# Nanobody substitutions against ribosomal protein eS24

The target is small ribosomal subunit protein eS24 from a Thermoprotei archaeon: MSSPKWTFEITKERENKLIGRKELLVLIKHVGMGTPARYEVRERIAKAFNIPIDLVYVRSLRTEYGKGESIAEVHIYNDPKRALAFEPEHIRIRNLPPEERKKVLEAKRRG

The starting binder is a 113-residue nanobody: DVQLVESGGGLVQPGGSLRLSCAASESIAGILIMAWYRQGPGEQRELVAVILSGGTTNYADSVKGRFTISRDNAKNMVYLLMSNLRPEDTAVYYCNRPQRKPWGQGTQVTVSS

The predicted pose of the binder on its target:
């Protein structure tokens, strides 16, 4: 049975009732490895809450050098339409897997 | 500090149904995610169902098609309707907000022939 490469802990949580959004601060412990990608954090959070991934967005991810720790700001929406309305497009694109993100960015450049 | 109290458990035969209730001490309308968990004898607590304030639901594979989670914001209630119950559904059932402590007392569901 494999262990996860990194662990996380939710250190702060707020309900934003006006938007219909839960806002999290997440401490990520990745000693001995690089910072996890945003989409990896997105997937782990969605699984932990057992919710569809299109409701979850990693807003920011910053690393504390020398500690093997990172801090993520995570938004969870109650509905996909609210996510599209309130989460900026550039954040939504950053949360895609690398290959999917590349396709979206190429399509935007042509169109 | 929302207090959550589970009720509605009992003894039921295989194939039977039960509705569990979760009463909140204050409004749940602004709470994005409510959940039901269960813990069987000698087992770790597992997530059974979630419901978001927008109405989206999700279920553990073991209960899909048999269990329905719902919420009534006006009554500050969350429900778990369990149908076609099996012996392996025997557990103490808990209502909580995901990733939050402490846990309540739970309500015992026993499915036995």

The site spans target strands (I10, E13, E15, G20 to K22, I76, Y77), a helix (A48, F49) and loops (N50, I51, N78). All structures and binding effects here are predicted by computation, and none is measured.

Numbering is sequential along each chain and follows no antibody scheme. Substituted residues are the binder's, and the partners they touch are the target's. Each mutant is built on and compared with the reference, the best design so far.

## A29→S/G54→S

A29 in CDR1 has no steady contact, and G54 in CDR2 grazes N78. Is this mutant predicted to bind at least as well as the starting design?

Yes, it surpasses it and becomes the reference. S54 packs against N78 and hydrogen-bonds to its backbone, while S29 still has no steady partner. The added hydroxyl at 54 may explain the gain, though neither substitution is tested alone.

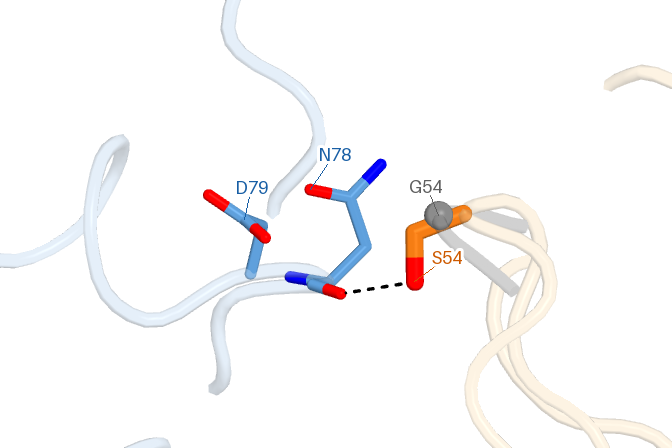
G54→S is shown beside target N78 and D79, with the old side chain gray, the new one orange and target residues blue. Only one of the repeated predictions is pictured each time, with dashes for its possible hydrogen bonds; the text follows the consensus of the predictions, so the two can differ.

## L32→I

L32 in CDR1 makes a backbone hydrogen bond to E15 and packs against G20, R21, K22, I76, Y77 and N78. Is the mutant a stronger or weaker predicted binder?

Stronger, so I32 is carried forward. It keeps the hydrogen bond and trades I76 and Y77 for packing on E15, while binder R97 gains a salt bridge to target E13. Branching nearer the backbone may seat the loop better.

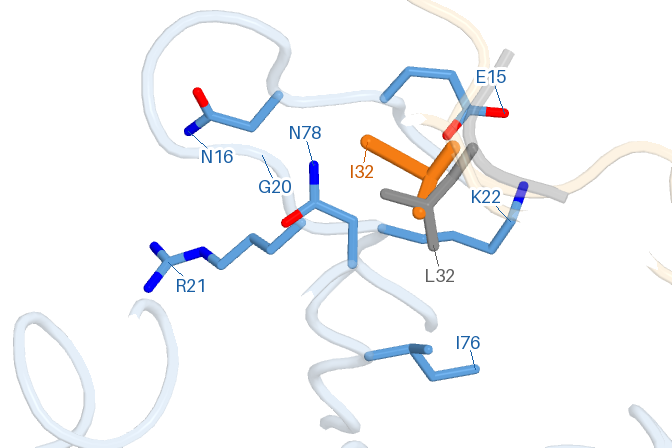
L32→I is shown among target E15, G20, R21, K22 and N78.

## I32→Y/S53→Q

I32 nestles among E15, G20 to K22 and N78, and S53 in CDR2 hydrogen-bonds to N78. Would the mutant be a stronger or weaker candidate?

Far weaker, the prediction suggests. No reliable binding arrangement emerges. Both replacements are larger, so either could crowd the area around N78.

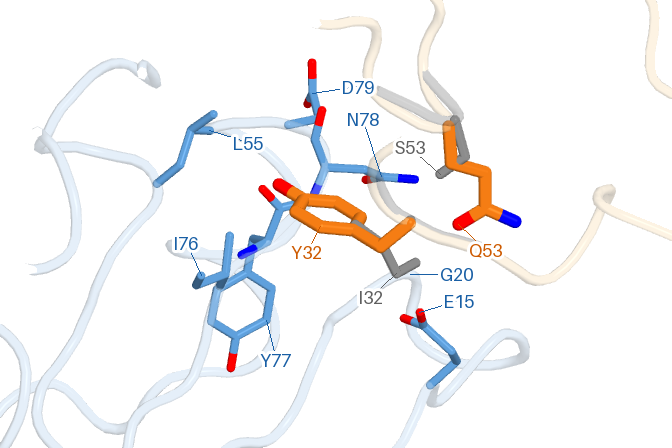
I32→Y/S53→Q is laid onto the reference pose near target E15, G20 and N78.

## I33→L/Q99→Y

I33 in CDR1 packs against K22, F49, I51 and I76. Q99 in CDR3 touches I10 and F49 and hydrogen-bonds to the A48 backbone. Is the mutant expected to at least match the reference?

No, it falls short. L33 loses I51, which binder V50 picks up, and Y99 replaces the hydrogen bond with packing on A48. Either the altered shape or the lost polar contact could be responsible.

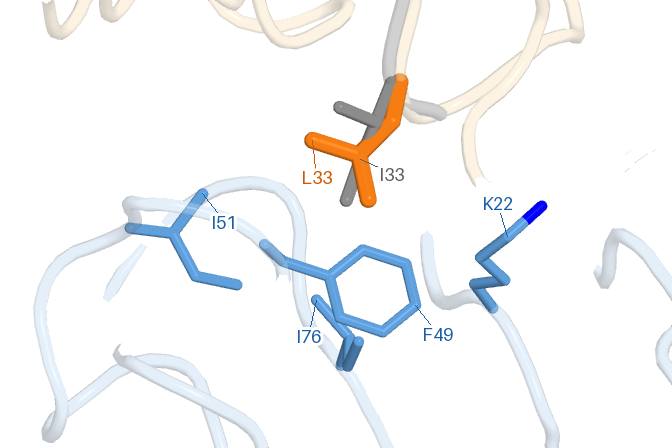
I33→L is shown among target K22, F49, I51 and I76.

## I33→F/Q99→N

The same residues change: I33 from its largely hydrophobic patch, and Q99 from beside I10, A48 and F49. Is modelled binding stronger or weaker?

Much weaker, and the binder's placement is uncertain. A phenyl ring may be too bulky at 33, or asparagine too short at 99.

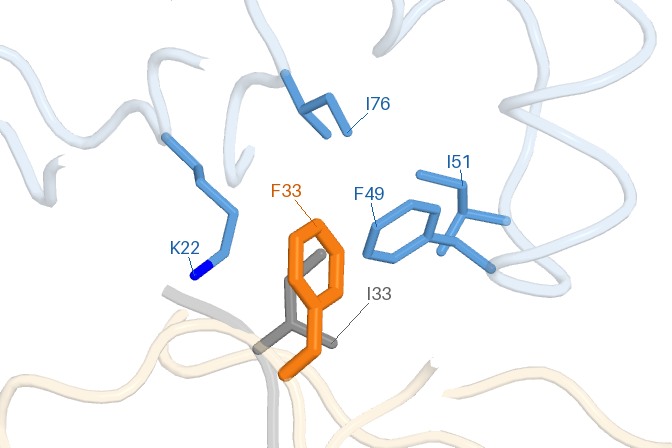
I33→F is shown among target K22, F49, I51 and I76.

## I32→L/Y59→F

I32 packs along E15 and G20 to K22, while Y59 in CDR2 only brushes N50. Would this make a stronger or weaker candidate?

Weaker, by prediction. L32 keeps the backbone bond and gains Y77 but stops packing on E15 and G20. F59 has no steady contact, and binder I33 loses target K22. This fits the earlier preference for isoleucine, although F59 may contribute.

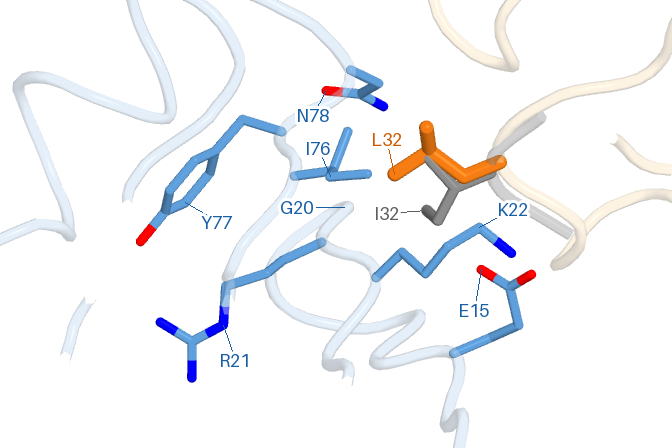
I32→L is shown among target E15, G20, R21, K22 and Y77.

## L52→F/S54→G

L52 in CDR2 rests against I51, L55 and N78, and S54 bonds to the N78 backbone. Does predicted binding reach the reference's level?

No, it falls far short, with no trustworthy pose. The starting design docks with G54, which casts suspicion on the bulk of F52.

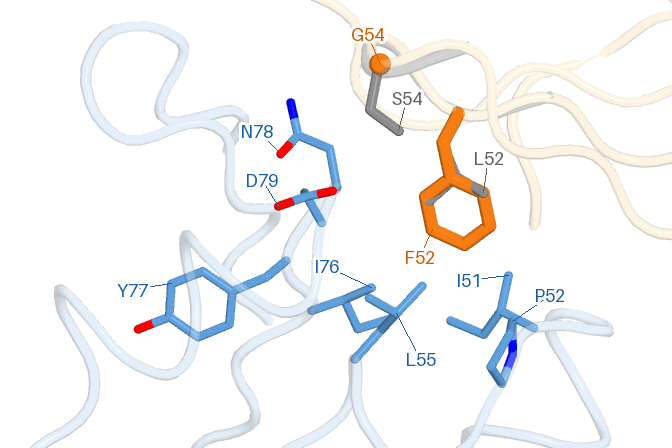
L52→F/S54→G is laid onto the reference pose near target I51, L55 and N78.

## I32→P/S54→G

I32 bonds to E15 through its backbone, and S54 bonds to N78. Is the mutant a stronger or weaker binder in the model?

Far weaker, and it cannot be placed with confidence. Proline lacks an amide hydrogen and restricts the backbone, so it may disrupt the E15 bond. Losing the serine hydroxyl could add to the cost.

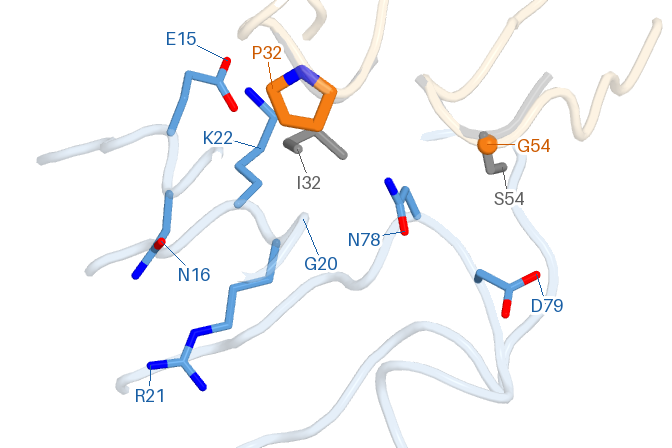
I32→P/S54→G is laid onto the reference pose near target E15, K22 and N78.

## P98→Y/Q99→L

In CDR3, P98 leans on F49, while Q99 contacts I10, F49 and the A48 backbone. Would the mutant be a stronger or weaker prospect?

Much weaker, the computation suggests. Y98 still packs on F49, and binder V50 gains target I51, but L99 retains only I10. Leucine cannot make glutamine's hydrogen bond, and the neighbouring ring may push it off the helix.

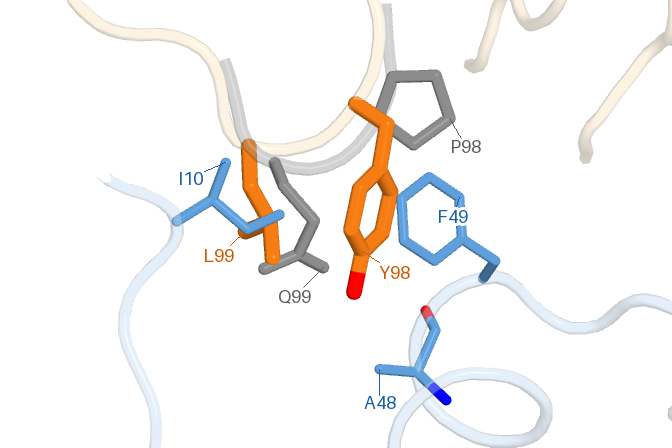
P98→Y/Q99→L is shown beside target I10, A48 and F49.

## I32→L/S54→D

I32 and S54 both touch N78, and I32 also holds E15. Is the mutant predicted to equal or beat the reference?

No, it falls well below, without a dependable pose. The first mutant docks with L32, which points to D54. Its carboxylate may be unwelcome beside the N78 backbone and the acidic target residue D79.

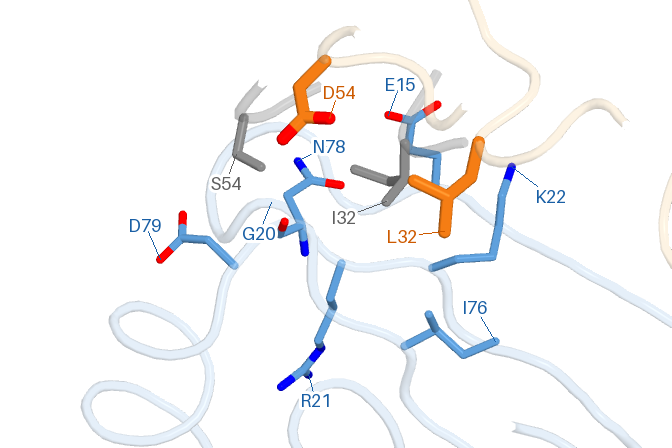
I32→L/S54→D is shown near target E15, K22, N78 and D79.

## S53→W/R97→K

S53 hydrogen-bonds to N78. R97 in CDR3 forms salt bridges with E13 and E15, close to the like-charged K22. Is expected binding stronger or weaker?

Far weaker, with no settled position on the target. Tryptophan may not fit at 53, and lysine, though still positive, may not span both glutamates as arginine does.

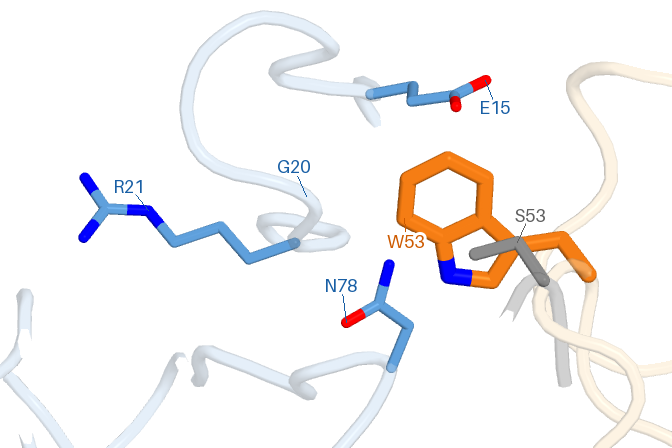
S53→W is shown near target E15, G20, R21 and N78.

## I31→T/L52→V

I31 in CDR1 skims E15, and L52 packs against I51, L55 and N78. Would the candidate be stronger or weaker?

Weaker, as modelled. T31 still skims E15, but V52 keeps only N78, probably because it is too short for the hydrophobic partners. Binder R97 also loses its salt bridges and moves away from target K22, hinting at a wider shift.

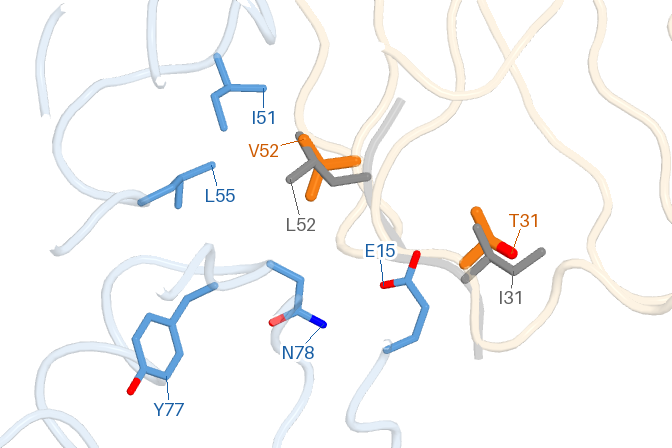
I31→T/L52→V is shown near target E15, I51, L55 and N78.

## L52→F/T56→A

L52 again gives up its place against I51, L55 and N78, while T56 in CDR2 has just a glancing contact with N78. Does the mutant hold the reference's predicted strength?

No, it falls far short and has no reliable pose. Both mutants carrying F52 behave this way, suggesting that the ring does not fit, though it is never tested alone.

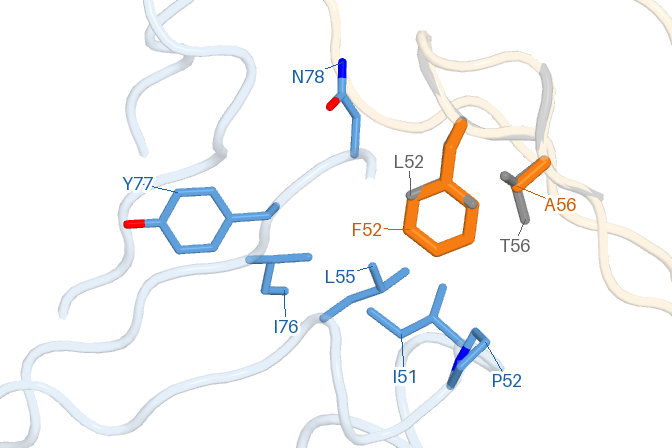
L52→F/T56→A is laid onto the reference pose near target I51, L55 and N78.

## Y59→W/R97→Y

Y59 lightly touches N50, and R97 pairs with E13 and E15. Is the mutant computed to be stronger or weaker?

Much weaker. W59 makes a backbone hydrogen bond to N50, which binder N58 now packs against, but Y97 merely grazes E13. Binder Q99 loses target A48 and F49, and binder R100 loses its salt bridge to E13. Removing the charge at 97 probably unsettles CDR3.

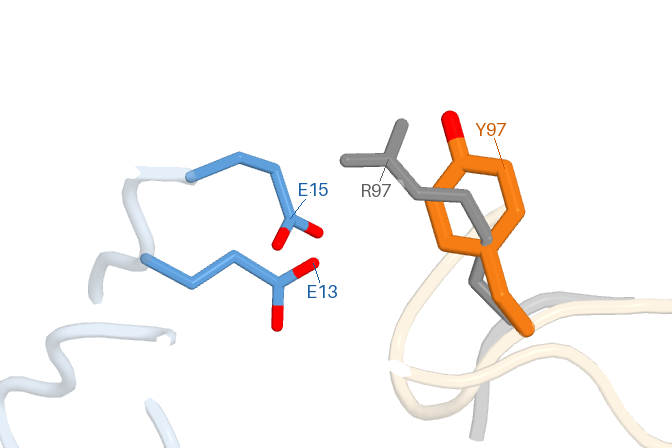
R97→Y is shown beside target E13 and E15.

## P98→G/R100→G

P98 packs against F49, and R100 in CDR3 packs against E13 and forms a salt bridge with it. Would the mutant be a stronger or weaker candidate?

Stronger, by prediction, so it becomes the reference. The glycines make only faint contacts. Binder I31, I32 and N58 gain packing on target E15, Y77 and N50 respectively, while binder L52 and S54 let go of target N78. The contacts do not clearly explain the gain, but a more flexible CDR3 may let the binder settle better.

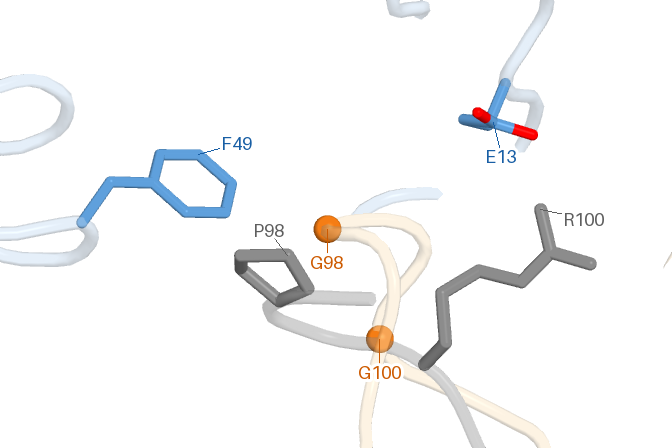
P98→G/R100→G is shown beside target E13 and F49.

## Q99→L

Between the new glycines, Q99 packs against E13. Is the mutant predicted to do at least as well?

No, it falls short. L99 packs against F8, I10, A48 and F49 instead. Binder S54 and N58 regain hydrogen bonds to target N78 and N50, while binder I32 loses target Y77. Despite the added contacts, leucine may draw the loop into a less favorable position.

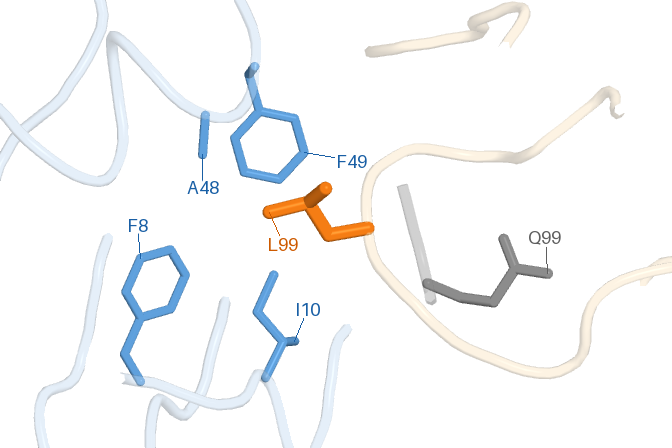
Q99→L is shown near target F8, I10, A48 and F49, with the old binder laid onto the new pose.

## What the predictions favor

The best design carries A29→S/L32→I/G54→S/P98→G/R100→G: DVQLVESGGGLVQPGGSLRLSCAASESISGIIIMAWYRQGPGEQRELVAVILSSGTTNYADSVKGRFTISRDNAKNMVYLLMSNLRPEDTAVYYCNRGQGKPWGQGTQVTVSS

It is predicted to bind far better than the starting design, with a confidently modelled interface.

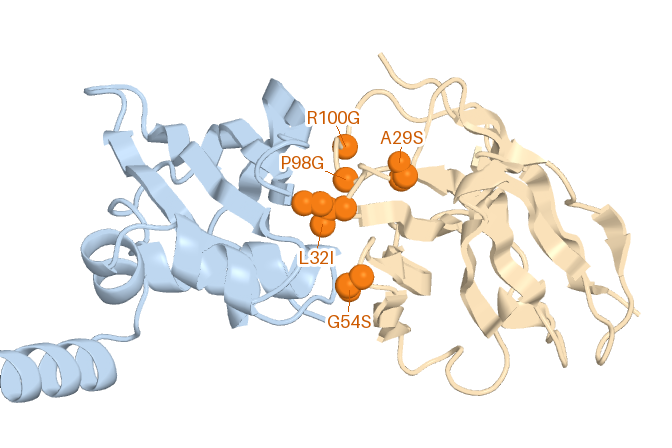
The final complex shows the target in pale blue, the binder in pale orange and the side chains that differ from the start as orange spheres.

The predictions favor aliphatic side chains at the center of the binder's interface. I32 lies along target G20 to K22 and bonds to E15 through its backbone, with I31 also packing on E15. I33 covers target K22, F49 and I76, and L52 reaches target I51. Binder L47 and V50 pack around target N50, which hydrogen-bonds with binder N58 and the backbone of Y59.

In CDR3, the favored pattern is arginine at 97, pairing with target E13 and bonding through backbone to K22, then glutamine at 99 between glycines. Small serines appear to suit binder positions 53 and 54, although their bonds to target N78 are absent from the final model.

Leucine at 32 or 99 is disfavored. On the evidence of paired substitutions, it also seems best to avoid aromatic rings at 32, 33, 52 and 53, proline at 32, valine at 52, aspartate at 54 and replacement of R97.